# Seminar Notes: Redesigning a Minibinder Against a GNAT Acetyltransferase

Our target was an acetyltransferase of the GNAT family from Erysipelothrix, and the sequence shown may be one domain of it. Enzymes of this family move an acetyl group from acetyl-CoA onto another molecule.

Target sequence: MITIQTTTIEQVLPIRHKAMYPDGPITLAQTEDDLHATHYGLFIDQQCLSVITAVDHDDTIQLRKFATLPSLQNQGYGSMLLSHVLSLYNGRIILNARTSKISYYKRFGFRQTNQTFTRNDIDYCIMEVLR

The site combined several surfaces. One helix supplied Pro14, His17 and Met20, and a loop ran from Tyr21 to Pro25, with the acid Asp23 in its middle. Next came a helix start with Ile26, Thr27 and Leu28. Further along lay a strongly basic stretch, including Arg64, Lys65, Arg98 and Lys101, with Tyr104 and Tyr105 close by.

The binder was an 85-residue helical minibinder.

Starting design: SRQEEALRLLRILRARLQADPRASELDKESMDRFMAKVAAAGDGFTPRSLAAIREGLERYPDDPLEAHAYIVRKIYGDGDDDNSQ

Here is the predicted structure of the unmutated complex.
Amino acid sequence: MITIQTTTIEQVLPIRHKAMYPDGPITLAQTEDDLHATHYGLFIDQQCLSVITAVDHDDTIQLRKFATLPSLQNQGYGSMLLSHVLSLYNGRIILNARTSKISYYKRFGFRQTNQTFTRNDIDYCIMEVLR
Amino acid sequence: SRQEEALRLLRILRARLQADPRASELDKESMDRFMAKVAAAGDGFTPRSLAAIREGLERYPDDPLEAHAYIVRKIYGDGDDDNSQ
């Protein structure tokens, strides 16, 4: 049974770690926003397998640290989670997309902004959707 | 070689990490995973990566968790994070 719900940082961190930072310590997966952010997870039965974090910046929601367990990627679970979370918010929603992921986020209604940056030789674009 | 020097330095870091009471089993597994990638890189292991390892050990001589985090961030990047905006 697939469920999507708010969850705790304790559930989120192992997923982020495995998917995004497998070669470093788990503290690398933490952010300063985690204490006050809302964390979401997609669960099959009792097992969390995809996570995303929503940070409230007053008039804008920023989605961050979107991760799905590596063995379960490309099976639609991340897309299912993202669609659900987008349905929960009205107003402006943003995320930082790697250039290689722009087409993916466009399928959910995101558009590129003119705000770009490079960090550690990776190019990013801020993408937004108005709900 | 750069790879051999990197592995020598990482063995020192791994020993310090294994002795650190704050390091979890996941942290120790991640170090072993990192070292396996360095060992597998062969001639693909860059001077930039070796410099990152040296910098991490120099910058965090008494904090193996922070040294490990620094090194991985410098070599592989920081993921999709925008909090600096």

Two of its helices made the main contacts. On helix 2, Asp27, Ser30, Arg33, Phe34 and Lys37 faced the target's 22–26 stretch. On helix 4, His68, Ala69, Val72 and Arg73 covered Asp23 to Leu28. Structures and outcomes alike were computed, not measured: each effect below rests on how a structure prediction model scored the interface. Each step changed the current lead, and a mutation was kept only if the prediction improved.

1. The first step took Gln18 to Phe, and predicted affinity was essentially unchanged. Residue 18 sits on the binder's helix 1, and neither the glutamine nor the phenylalanine held a steady contact with the target. An aromatic ring with nothing to rest on probably had little to offer. The starting design remained the current lead.

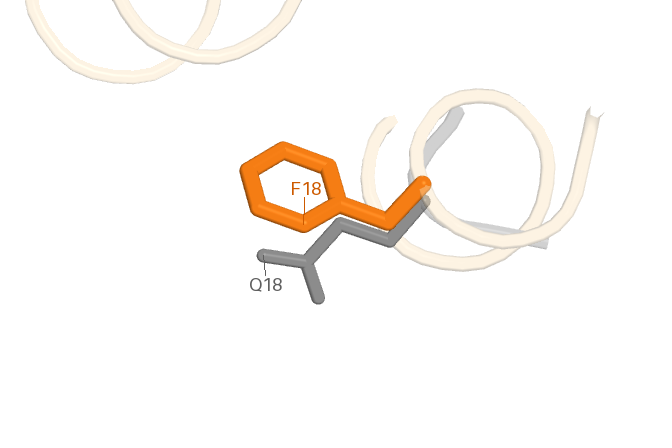
Close-up of Gln18 to Phe, with the old side chain in gray and the new one in orange; no target residue is close enough to be drawn. In every panel, a dashed line is a polar contact in that particular model; the discussion ignores those that don't recur across predictions.

2. Next came two mutations together, Asp78 to Pro and Asn83 to Pro, with a predicted loss. Both residues lie in the binder's C-terminal loop. Asp78 had loose contacts with the target's Tyr21, Lys65, Arg119 and Asn120; Pro78 kept only Tyr21 and Arg119. Position 83 had no steady contact before or after. Losing an acid near basic residues may have hurt, but the pair cannot be separated. The lead stayed as it was.

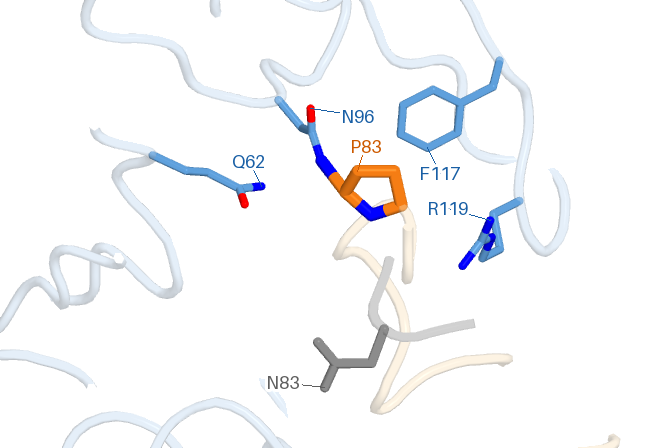
Close-up of Asn83 to Pro, with the old binder laid onto the new pose and the target's Gln62, Asn96, Phe117 and Arg119 drawn.

3. The mutation Ser30 to Gly followed, and it brought a predicted gain. On helix 2, Ser30 had hydrogen-bonded to the target's His17 and to the backbone of Pro22 and Gly24. Gly30 gave all that up, keeping only light contact with Pro22, Asp23 and Gly24. Elsewhere, the binder's Leu26 now packed on Pro14, and Asp82 hydrogen-bonded to Tyr105. The smaller residue may have let the helix settle better, an inference that would fit these new contacts. Gly30 was carried forward in the new lead.

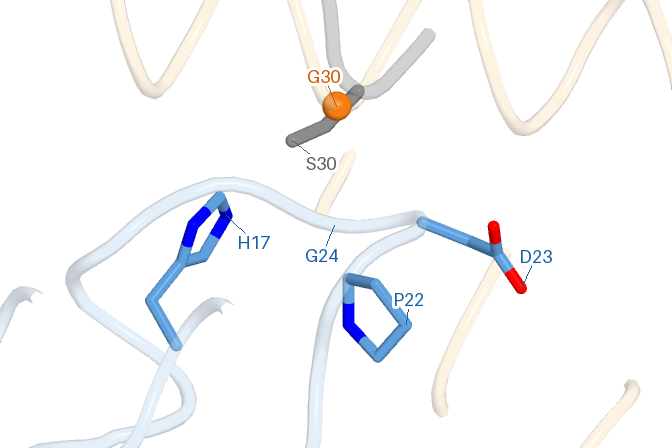
Close-up of Ser30 to Gly, with the target's His17, Pro22, Asp23 and Gly24 drawn.

4. With Lys37 to Arg, the prediction showed no real change. This helix 2 residue had packed on the target's Asp23 and formed a salt bridge with it. Arg37 kept the salt bridge, and the backbone of the binder's Ser84 gained a hydrogen bond to Thr68. Both side chains are positively charged, which probably explains why the swap was tolerated. The lead did not change.

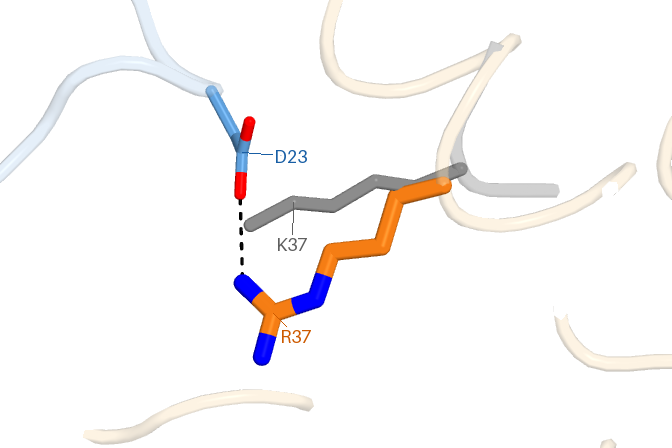
Close-up of Lys37 to Arg, with the target's Asp23 drawn.

5. Two acids were then lengthened, Asp27 to Glu and Asp80 to Glu, and the result was a large predicted loss. Asp27, on helix 2, had packed on the target's Pro25 and hydrogen-bonded to the backbone of Ile26. Asp80, in the C-terminal loop, had held a salt bridge with Arg98. The model could no longer place the binder reliably, so there were no new contacts to read. Charge was preserved, so the extra length may have been the problem, at one site or both. The lead was retained.

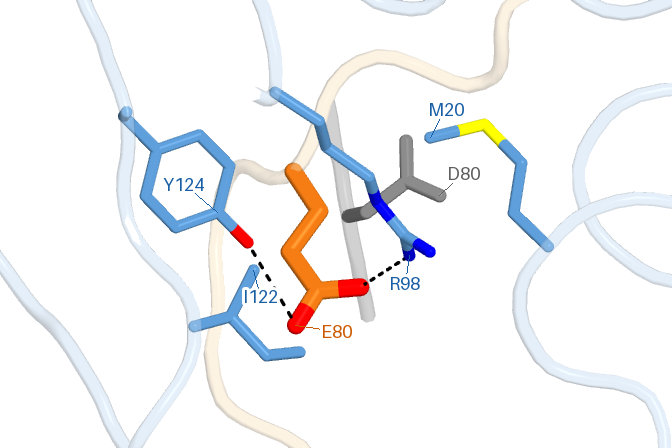
Close-up of Asp80 to Glu, with the target's Met20, Arg98, Ile122 and Tyr124 drawn.

6. Leu26 to Ala was expected to give a much weaker binder. Leu26 on helix 2 had packed on the target's Pro14 and Ile26, whereas Ala26 only brushed His17. The binder's Asp82 also lost Tyr105. New contacts appeared, including salt bridges from Arg48 to Asp121 and from Asp78 to Lys65, but they did not rescue the prediction. Alanine was probably too small to replace leucine's greasy contact. Leu26 stayed in the lead.

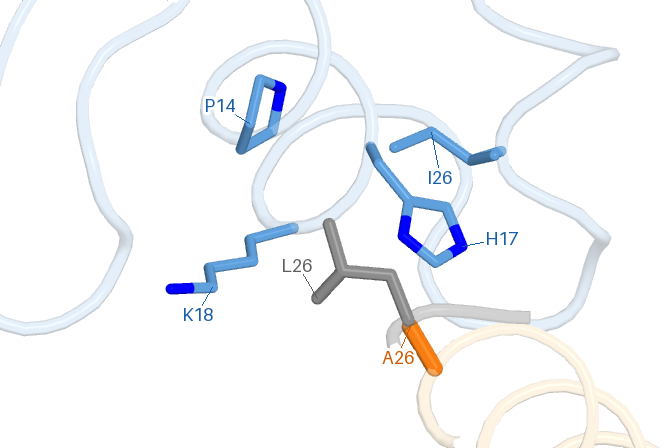
Close-up of Leu26 to Ala, with the target's Pro14, His17, Lys18 and Ile26 drawn.

7. For Ala69 to Phe, predicted affinity fell sharply. Ala69 sits on helix 4 and had packed on the target's Pro25 and Leu28. With phenylalanine there, the predicted binding position became unreliable. A broad, rigid ring was perhaps hard to fit where a single methyl group had been. The lead kept its alanine.

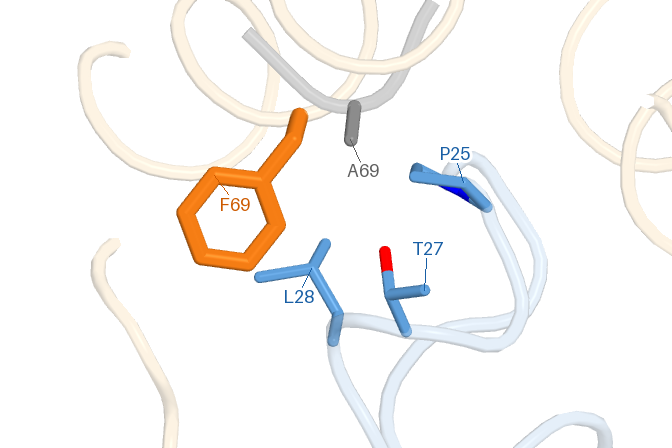
Close-up of Ala69 to Phe, with the target's Pro25, Thr27 and Leu28 drawn.

8. Gly30 to Ala and Asn83 to Ser were tried together, and predicted affinity was lower. Ala30 packed on the target's Asp23 and Gly24, but Leu26 lost Pro14 and Arg33 lost Pro22. In the lead's model, Asn83 hydrogen-bonded to the backbone of Ala19, packed on Met20, and made backbone hydrogen bonds to Phe66 and Gln73; Ser83 kept only a loose touch on Phe66. Serine's shorter side chain may have reached less well, yet either mutation could account for the loss. Neither was kept.

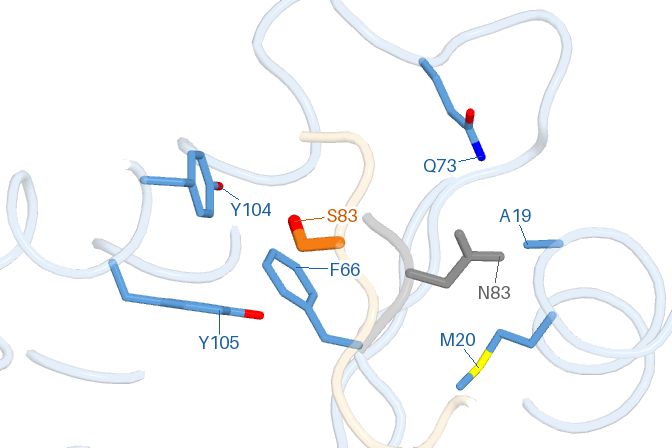
Close-up of Asn83 to Ser, with the target's Ala19, Met20, Phe66, Gln73, Tyr104 and Tyr105 drawn.

9. Arg33 to Lys produced a predicted loss. On helix 2, Arg33 had packed on the target's Pro22 and paired with Asp23 in a salt bridge. Lys33 packed on both residues without the salt bridge, and Val72 lost its contact with Gly24. Since both side chains are positive, charge alone does not explain the drop; arginine's larger charged group may simply have suited this spot better. The lead kept Arg33.

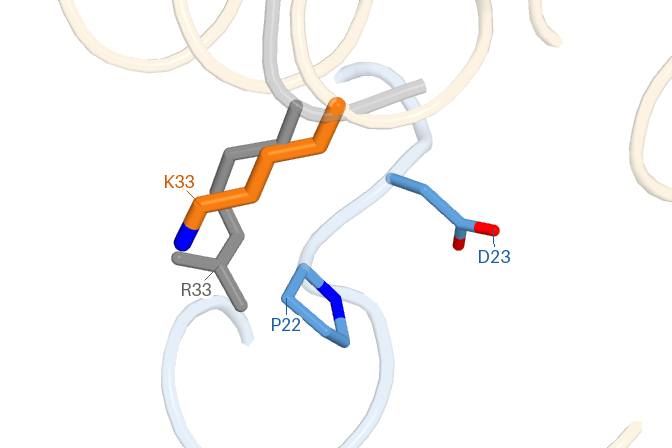
Close-up of Arg33 to Lys, with the target's Pro22 and Asp23 drawn.

10. Helix 4 was revisited with Ala69 to Ser, and the variant was expected to be a weaker binder. Ala69 had touched the target's Pro25 and Leu28; Ser69 kept Pro25 but lost Leu28. A polar hydroxyl was probably a poorer partner for that greasy leucine. Alanine remained.

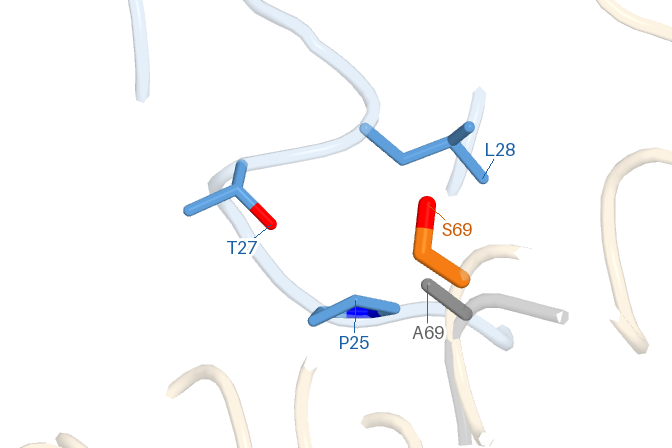
Close-up of Ala69 to Ser, with the target's Pro25, Thr27 and Leu28 drawn.

11. Asp81 to Gln and Gln85 to Met, both in the C-terminal loop, lowered predicted affinity. Asp81 had formed salt bridges with the target's Arg64 and Lys65; Gln81 instead hydrogen-bonded to the backbone of Leu63. Met85 kept the backbone pairing with Asn74 and packed on Lys101 as well as Tyr104. Meanwhile, Asp82 left Tyr105 for Arg98. Losing a negative charge beside two basic residues is a likely cost, though the pair was never split. The lead stood.

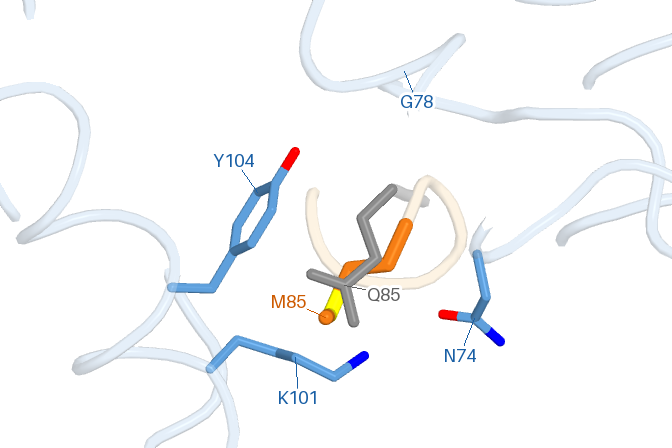
Close-up of Gln85 to Met, with the target's Asn74, Gly78, Lys101 and Tyr104 drawn.

12. Phe34 to His and His68 to Asn, tested as a pair, gave a large predicted loss. Phe34 on helix 2 had packed on the target's Asp23. Opposite it on helix 4, His68 had hydrogen-bonded to the backbone of Asp23 and packed on Gly24 and Pro25. The variant had no dependable binding position, so the contacts cannot say which mutation did the damage. Both were dropped.

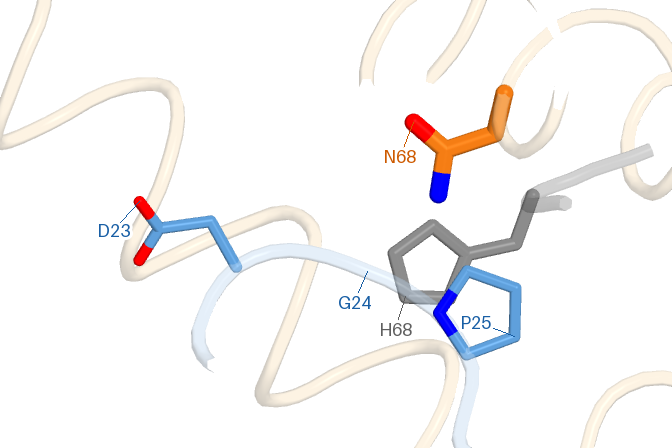
Close-up of His68 to Asn, with the target's Asp23, Gly24 and Pro25 drawn.

13. His68 to Ile came with Asp82 to Met, and again predicted affinity decreased by a wide margin. His68 had its contacts at Asp23 to Pro25, while Asp82 had hydrogen-bonded to the target's Tyr105. Once more the predicted placement fell apart. Both mutations swapped a polar side chain for a greasy one, which probably sacrificed hydrogen bonds, but their shares remain unknown. The lead was unchanged.

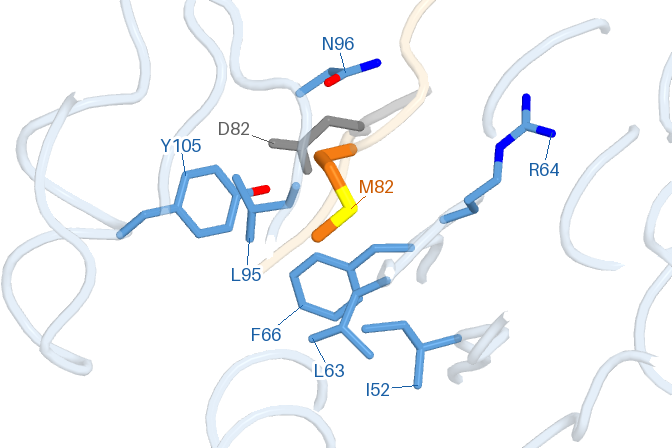
Close-up of Asp82 to Met, with the target's Ile52, Leu63, Arg64, Phe66, Leu95, Asn96 and Tyr105 drawn.

14. His68 to Val was tested alone, and the predicted loss was large. No trustworthy arrangement with the target emerged. Valine's side chain cannot form the hydrogen bond that His68 had made to the backbone of Asp23, a plausible reason for the failure. This time the effect belonged to position 68 alone. His68 stayed.

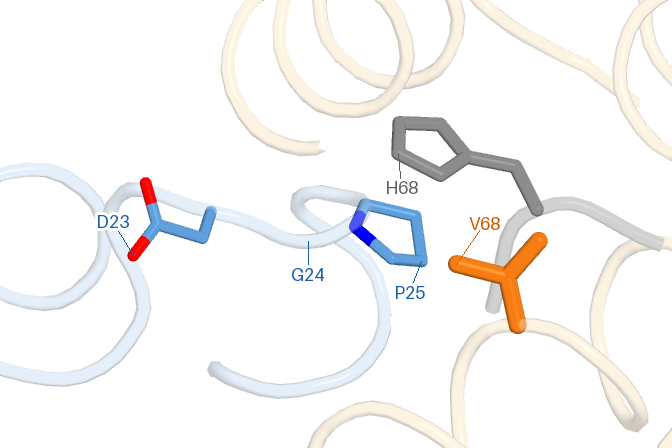
Close-up of His68 to Val, with the target's Asp23, Gly24 and Pro25 drawn.

15. Arg33 to Ala and Val72 to Glu were expected to make a far weaker binder. Arg33 had held the target's Asp23 by a salt bridge, and Val72 on helix 4 had packed on Gly24 and Leu28. The variant could not be placed with confidence. Removing a positive charge near Asp23 and adding a negative one to a greasy contact could each have hurt. The lead carried on without them.

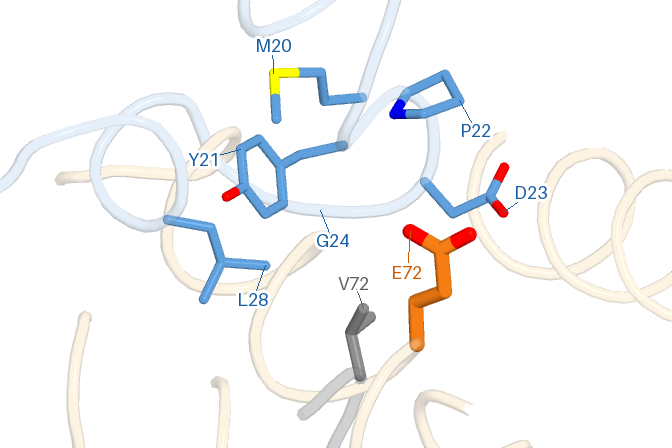
Close-up of Val72 to Glu, with the variant laid onto the earlier design's pose and the target's Met20, Tyr21, Pro22, Asp23, Gly24 and Leu28 drawn.

16. Asn83 to Asp left predicted affinity about level. Asn83's contacts with the target's Ala19, Met20, Phe66 and Gln73 all disappeared, and Asp83 only grazed Arg98 and Lys101. An acid near two basic residues may have offset part of that loss, but the contacts do not really explain so even a result. Asn83 was retained.

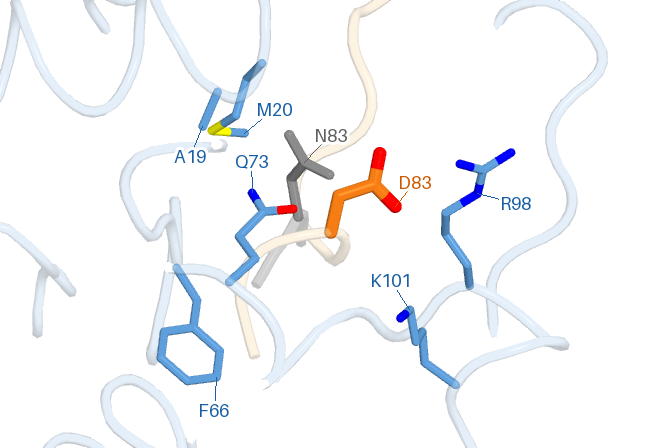
Close-up of Asn83 to Asp, with the target's Ala19, Met20, Phe66, Gln73, Arg98 and Lys101 drawn.

17. Lys37 to Leu and Asp80 to Asn together caused a large predicted loss. Leu37 still packed on the target's Asp23 but had no salt bridge, and Asn80 offered Arg98 a hydrogen bond in place of one. Each mutation removed a charge facing its opposite, which probably weakened the interface, though the split between them is unknown. The lead kept both charged residues.

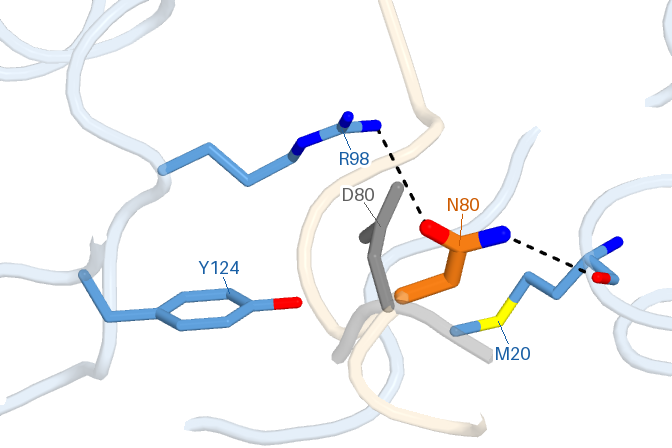
Close-up of Asp80 to Asn, with the target's Met20, Arg98 and Tyr124 drawn.

18. Leu17 to Ile and Ala69 to Lys were made together, and they brought a predicted gain. Position 17, on helix 1, had no steady contact in either form. Lys69 packed on the target's Pro25, Thr27 and Leu28, adding Thr27 to alanine's partners. The backbones of Tyr76 and Asp80 also gained hydrogen bonds, to Asn120 and to Tyr21 and Lys65 respectively, while Val72 lost Gly24. Lysine's long, flexible chain may have covered more surface, but the gain belongs to the pair. Both mutations entered the new lead.

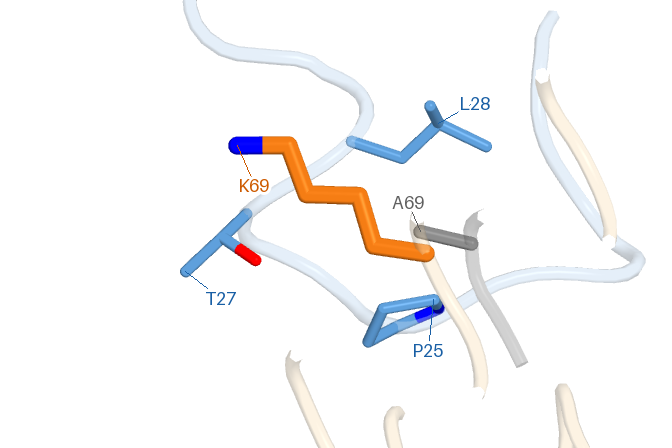
Close-up of Ala69 to Lys, with the target's Pro25, Thr27 and Leu28 drawn.

That lead was the best design overall, with Leu17 to Ile, Ser30 to Gly and Ala69 to Lys relative to the start. Its predicted affinity was far higher than the starting design's.

Final design: SRQEEALRLLRILRARIQADPRASELDKEGMDRFMAKVAAAGDGFTPRSLAAIREGLERYPDDPLEAHKYIVRKIYGDGDDDNSQ

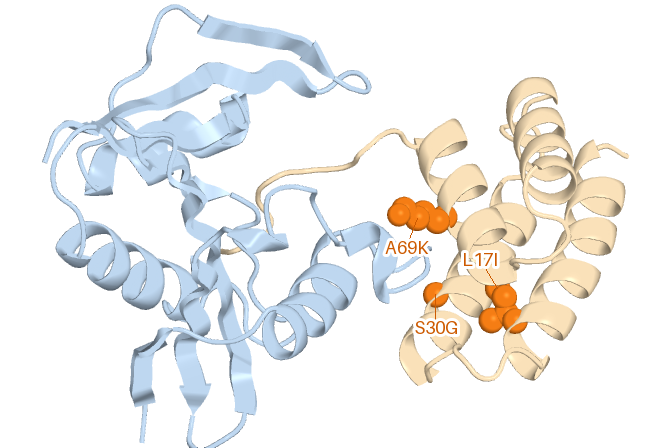
The whole final complex, with the target in pale blue, the binder in pale orange, and the side chains that differ from the start as orange spheres.

What, then, does this target want from a binder? Around its Asp23, the predictions favor positive charge on helix 2: arginine rather than lysine at position 33, and either one at 37. Nearby, they favor glycine over serine at position 30; alanine there remains unsettled, having been tried only alongside another mutation. Position 26 needs a greasy side chain as large as leucine to reach Pro14.

On helix 4, His68 looks hard to replace. Valine failed there alone, and asparagine and isoleucine failed in pairs. At position 69, facing Pro25 and Leu28, the predictions disfavor serine and, more strongly, phenylalanine. Lysine looks promising, though it arrived together with Ile17.

The C-terminal loop appears to want acids opposite the target's basic stretch: Asp80 by Arg98, Asp81 by Arg64 and Lys65, and Asp82 by Lys101 and Tyr105. Every change at these three positions came with a partner, so that advice is tentative. Position 83 tolerated aspartate, and position 18 seems free to vary. Above all, the predictions advise against removing charges that face an opposite charge, trimming Leu26, or putting a greasy residue in place of His68.